Design review of a nanobody against phosphatidylethanolamine-binding protein 1

The starting design was a 121-residue nanobody that set all three of its CDR loops against phosphatidylethanolamine-binding protein 1 from Pancrustacea. All structures and outcomes described here are computed predictions, plausible but untested by experiment.

Target sequence: MPNIHWNPVVGNYYTLMMVDPDAPSRSDPKFREWRHWLVGNIPGSDASQGETLTAYAGSTPPKGTGLHRYVLLVYKQPGKLTFDEPTLSSTSGKGRGNFSAKKFAAKYKLDLIAGNFFQAQS

Starting nanobody: QVQLQESGGGLVQAGGSLRLSCTYSGQDSNFFYMGWFRQAPGKERETVATIFRFEPRTQYADAVKGRFTISRDNAKDTVYLEMNSLKPEDTAVYYCASLDLLGRPGEFENWGQGTQVTVSS

Residues are numbered sequentially along each chain, not by an antibody scheme. In CDR1, Asp28 formed a salt bridge with target Lys102, Asn30 hydrogen-bonded to target Tyr75, and Phe32 lay against target Val71, Leu73, Leu112 and Gly115. In CDR2, Phe54 covered the target strand from Leu112 to Gly115, and Arg57 hydrogen-bonded to target Asn116. In CDR3, Leu101 and Gly103 made backbone hydrogen bonds to target Arg69, Leu101 and Leu102 met target Val71, and Pro105 rested on target Arg26 and Arg69. Each candidate was made from the best design so far, called the parent, and compared with it.

When D100Q and L101G were modeled together in CDR3, the complex was greatly destabilized. Binder Asp100 had only grazed target Lys102, whereas Leu101 had sat against target Val71 and Phe117. The candidate could not be placed reliably. Losing the leucine's hydrophobic bulk was a plausible cause, though the changes were not separated.

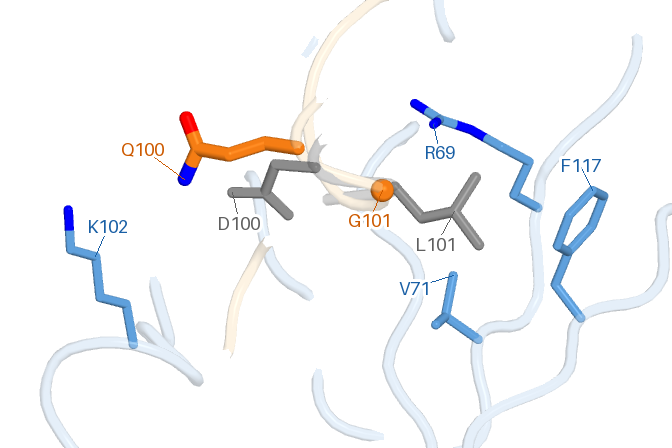
L101G and D100Q are shown with target Arg69, Val71, Lys102 and Phe117, with old side chains gray, new ones orange and target residues blue. In every panel, a dashed line is a polar contact in that particular model; the text counts only contacts that most of the models share.

Next to the parent, the candidate with F52H, R57H and G103L was predicted to bind worse. In the parent, Phe52 had brushed target Gly115 and Asn116, while Arg57 and Gly103 had supplied hydrogen bonds. No dependable pose emerged to show which contacts survived or which change was responsible.

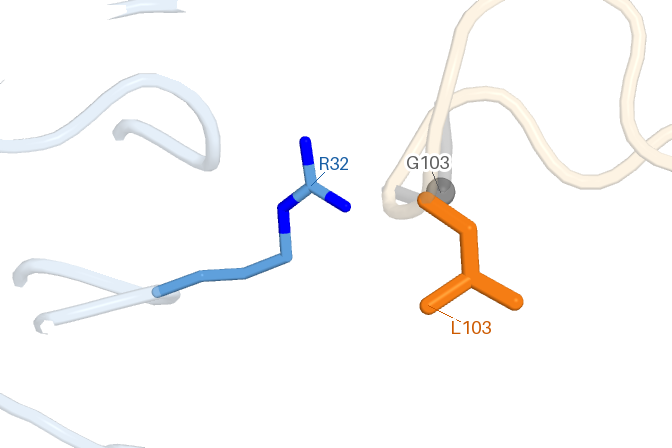
G103L is shown with target Arg32.

F52H was then considered alone, and it lowered the predicted affinity. The histidine kept a faint contact with target Gly115 but none with Asn116, and neighboring binder Phe54 lost its contact with Gly115. Although marginal as a contact itself, binder Phe52 may have helped seat CDR2 on that strand.

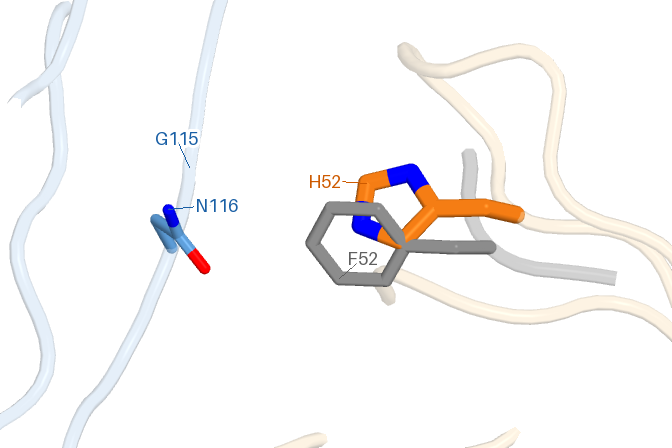
F52H is shown with target Gly115 and Asn116.

What D28Y and F32G did together was boost predicted binding. Binder position 28 gave up its salt bridge to target Lys102, and the tyrosine settled against target Lys109 and Leu110, whose aliphatic portions can suit an aromatic ring. Binder Gly32 kept none of the phenylalanine's contacts, but Leu102 in CDR3 now reached target Val19 and Pro21. Removing a bulky ring may have let CDR3 sit closer, although neither change could be credited alone. This candidate became the parent.

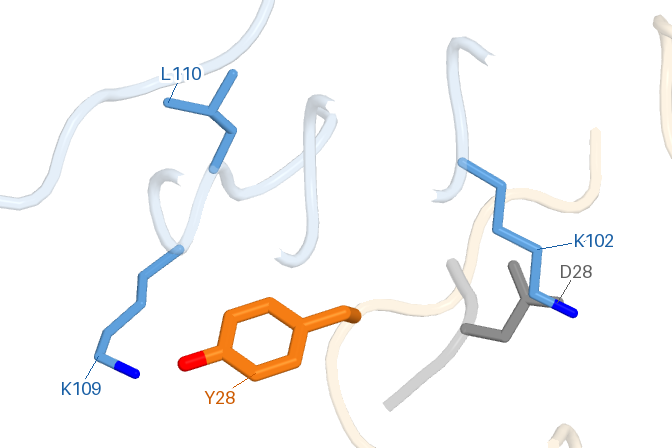
D28Y is shown with target Lys102, Lys109 and Leu110.

When F54H and R104Y were modeled, the complex was destabilized. Binder His54 hydrogen-bonded to the backbone of target Gly115 and touched Asn116, replacing the phenylalanine's broad coverage of the strand. Binder Tyr104 leaned on target Arg32, which the arginine had hardly reached. Other contacts appeared, including binder Phe31 with target Leu112, but binder Tyr28 left target Lys109 and binder Leu102 left target Val19. The gains apparently did not repay the lost packing.

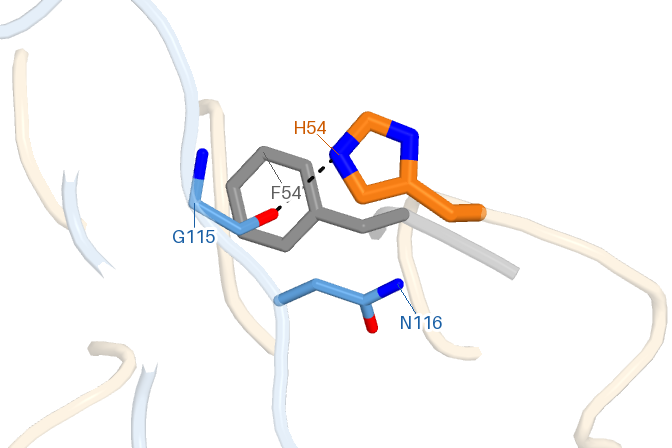
F54H is shown with target Gly115 and Asn116, with the old binder laid onto the new pose.

Compared with the parent, the G103L candidate was expected to bind far worse. Its backbone hydrogen bond to target Arg69 persisted, so the contacts did not explain the drop. Glycine allows backbone angles and close approaches that are costly for leucine, and CDR3 may have needed that freedom.

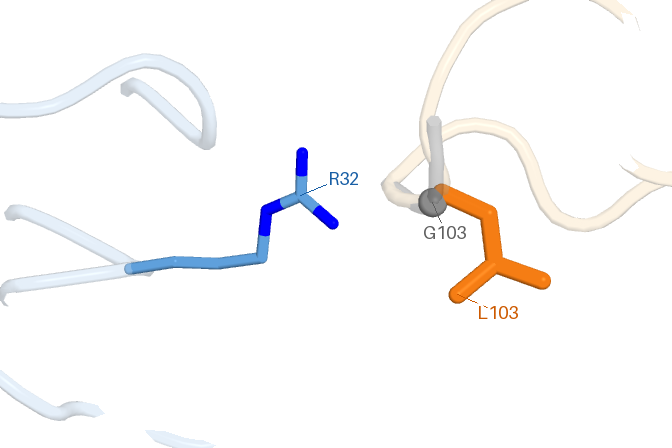
G103L appears alongside target Arg32.

With P105F, predicted affinity rose relative to the parent. Phenylalanine met the same target residues as proline had, Arg26 and Arg69. An aromatic face can lie along an arginine's aliphatic chain or its flat, charged end, so the gain may have come from a better fit to existing partners. The change was carried forward.

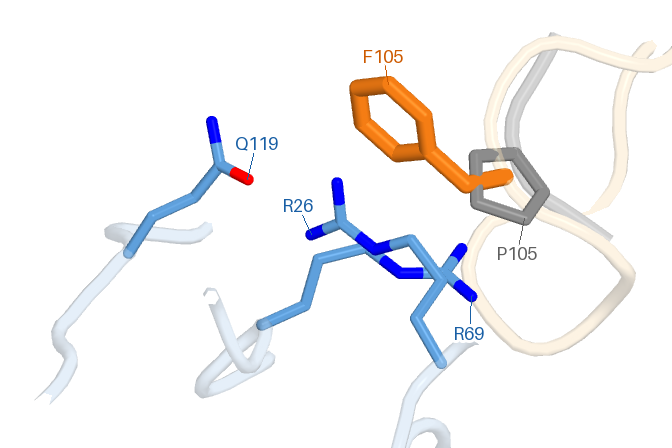
P105F is shown with target Arg26, Arg69 and Gln119.

The combined effect of F54E, L102K and F105Q was to reduce predicted binding sharply. Binder Phe54 had covered the target's Leu112 strand, binder Leu102 had nestled among target Val19, Pro21, Glu33 and Val71, and binder Phe105 had lain on the arginines. With all three made charged or polar, the model found no convincing arrangement, consistent with the cost of burying such groups against largely nonpolar surfaces.

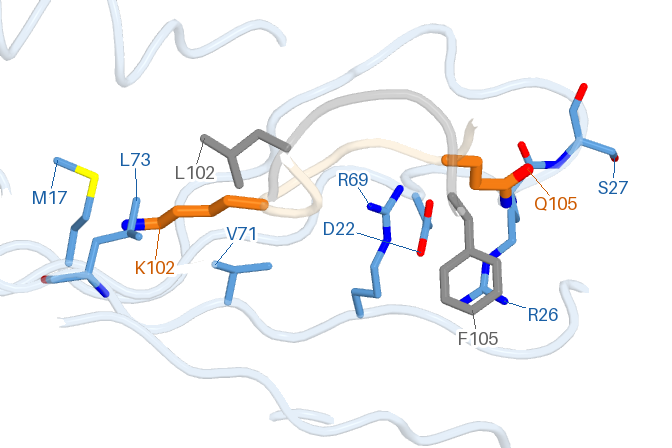
L102K and F105Q are laid onto the earlier design's pose, with target residues including Asp22, Arg26, Arg69 and Val71.

When G103L was modeled again, now on the parent carrying Phe105, the complex was strongly destabilized. The backbone bond to target Arg69 again remained. Whatever disfavored leucine here, replacing the nearby proline had not relieved it.

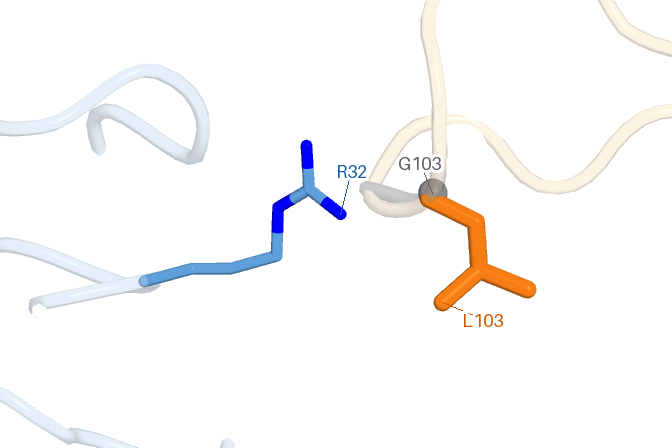
Target Arg32 is drawn with the G103L change.

Next to the parent, the N30P candidate was predicted to bind about equally well. The hydrogen bond to target Tyr75 disappeared, and proline made only glancing contact with target Leu73 and Leu112. That bond therefore seemed dispensable, or was offset by a stiffer CDR1. The parent kept Asn30.

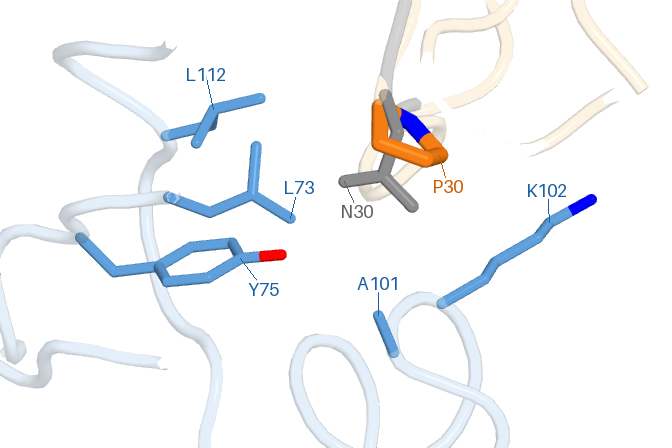
N30P is shown with target Leu73, Tyr75, Ala101, Lys102 and Leu112.

L101Q, considered next, greatly lowered the predicted affinity. The binder's leucine had pressed against target Val71 while its backbone bonded to target Arg69, and the glutamine candidate had no trustworthy pose. Because glutamine is similar in size but polar, the result suggested that this position needed hydrophobic character, in line with the earlier candidate containing L101G.

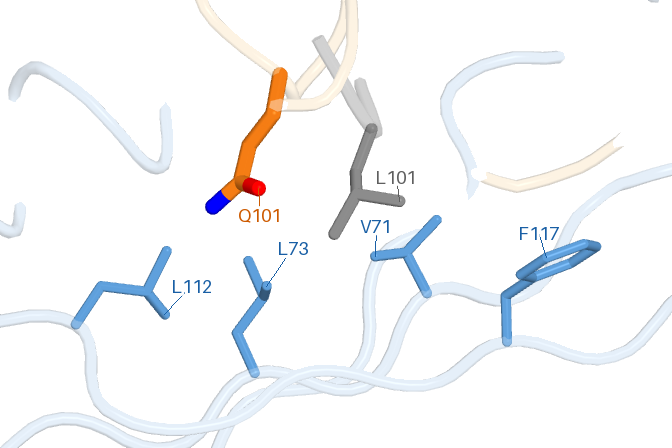
L101Q is shown with target Val71, Leu73, Leu112 and Phe117.

What G103L and E109D did as a pair was reduce predicted binding. Binder Leu103 retained the backbone bond to target Arg69, and binder position 109 made no lasting contact with either side chain. A new hydrogen bond from binder Arg53 to the backbone of target Leu112 was not enough to compensate. G103L was the likelier liability, given its behavior alone.

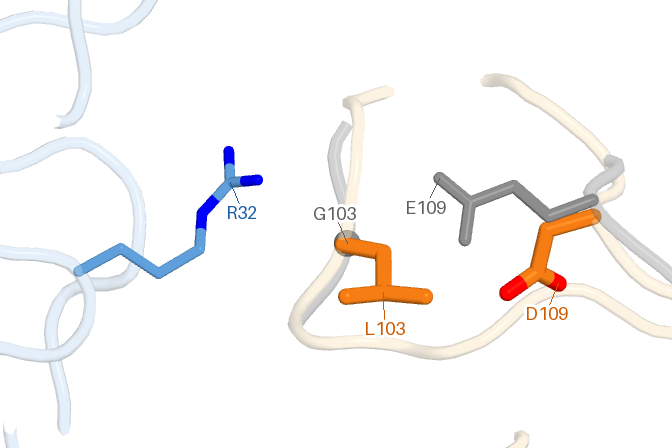
G103L and E109D are shown with target Arg32.

When N30P, Y33R and M34L were modeled together, the complex was stabilized. Binder Pro30 now rested on target Leu73, while Arg33 and Leu34 had no persistent partner on the target. In CDR3, Leu101 gained contact with target Gly115, and Phe105 with target Phe117, which binder Tyr33 had previously skimmed. The hydrogen bonds to target Tyr75 and Asn116 were lost. Since N30P alone had been neutral, one or both of the other changes probably mattered, perhaps by adjusting how the loops sat together. All three passed into the new parent.

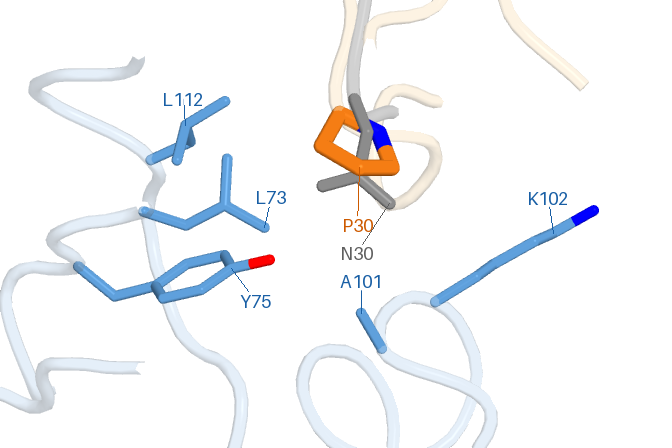
N30P appears among target Leu73, Tyr75, Ala101, Lys102 and Leu112.

Against that parent, the candidate with P30A and F54S was expected to bind far worse. Binder Ala30 no longer reached target Leu73, and binder Ser54 made no stable contact with the target strand from Leu112 to Gly115. Binder Leu102 also lost target Val19. Position 30 had already accepted two different side chains, so removal of the ring was the stronger suspect, though it was not isolated.

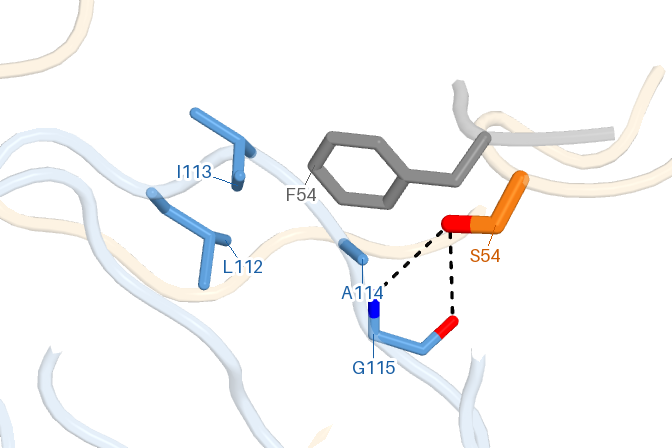
F54S is shown with target Leu112, Ile113, Ala114 and Gly115.

With Y28W, L102N and G103Y, predicted affinity fell steeply. In the parent, Tyr28 had by now come to lie on target Ala105, Ala106 and Lys109, while Leu102 combined its hydrophobic contacts with a backbone bond to target Arg32, and Gly103 bonded to target Arg69. The candidate's placement was too uncertain to interpret. A polar residue at binder position 102 and bulk at 103 both echoed earlier setbacks, leaving the tryptophan's effect unknown.

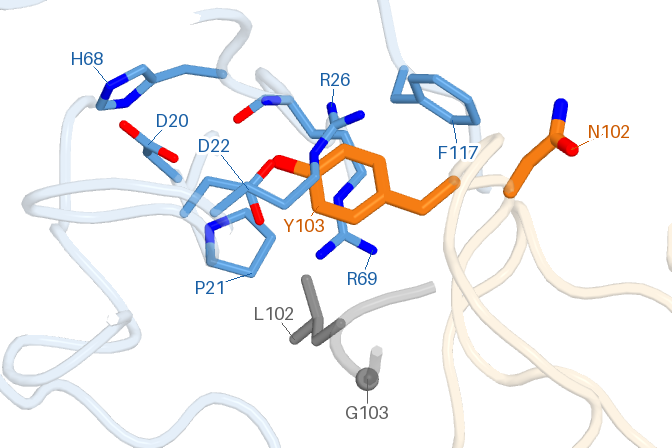
L102N and G103Y are laid onto the earlier design's pose, with target residues including Pro21, Arg26, Arg69 and Phe117.

The net effect of F31D, G32Y and F105G was to reduce predicted binding greatly. Binder Asp31 lost a light touch on target Leu112, and Gly105 only grazed target Arg69 where the ring had spanned Arg26, Arg69 and Phe117. Binder Pro30 also left target Leu73. New contacts, from binder Tyr32 to target Phe117 and from the binder's Gly103 backbone to target Arg32, did not compensate. The result fitted the earlier benefit of Phe105, although the CDR1 changes may have contributed.

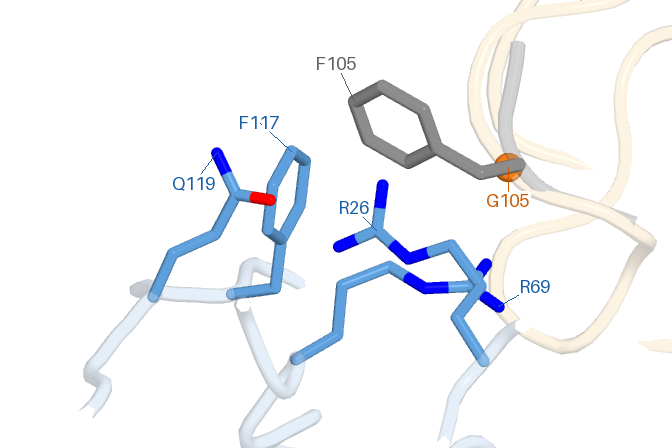
F105G is shown with target Arg26, Arg69, Phe117 and Gln119.

The best design overall carried D28Y, N30P, F32G, Y33R, M34L and P105F. It was predicted to bind far better than the starting nanobody, and its interface was modeled with confidence.

Final nanobody: QVQLQESGGGLVQAGGSLRLSCTYSGQYSPFGRLGWFRQAPGKERETVATIFRFEPRTQYADAVKGRFTISRDNAKDTVYLEMNSLKPEDTAVYYCASLDLLGRFGEFENWGQGTQVTVSS

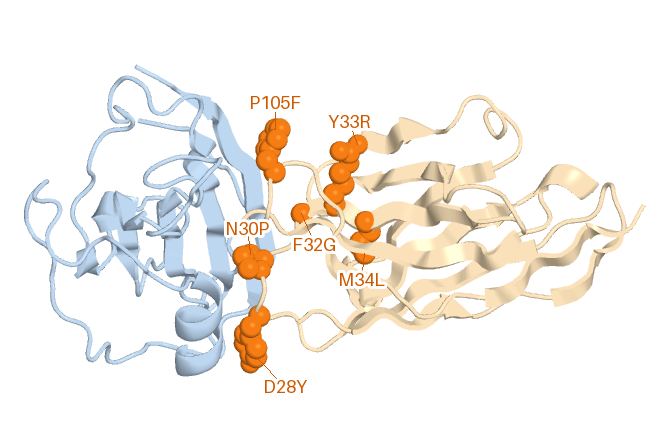
The whole final complex is shown with the target pale blue, the binder pale orange and the side chains that differ from the start as orange spheres.

Taken together, the predictions favored a binder that covered the target's nonpolar strand surface and held its arginines with backbone hydrogen bonds. In CDR3, that meant hydrophobic Leu101 against target Val71 and Gly115, hydrophobic Leu102 against target Val19, Pro21 and Val71, glycine at 103 bonding to target Arg69, and an aromatic ring at 105 across target Arg26, Arg69 and Phe117. Single changes supported the preferences at binder positions 101, 103 and 105, as well as phenylalanine over histidine at 52.

The case for binder Leu102, for Phe54 along target Leu112 to Gly115, and for Tyr28 by the target helix paired with Gly32 rested on combined changes. Binder Pro30, on target Leu73, was favored only in company with Arg33 and Leu34. The predictions argued against polar or very small side chains at binder positions 54, 101, 102 and 105, and against bulk at 103. Designs improved while giving up the salt bridge to target Lys102 and the hydrogen bonds to target Tyr75 and Asn116, whereas new hydrogen bonds did not rescue candidates that had lost hydrophobic packing or the CDR3 glycine.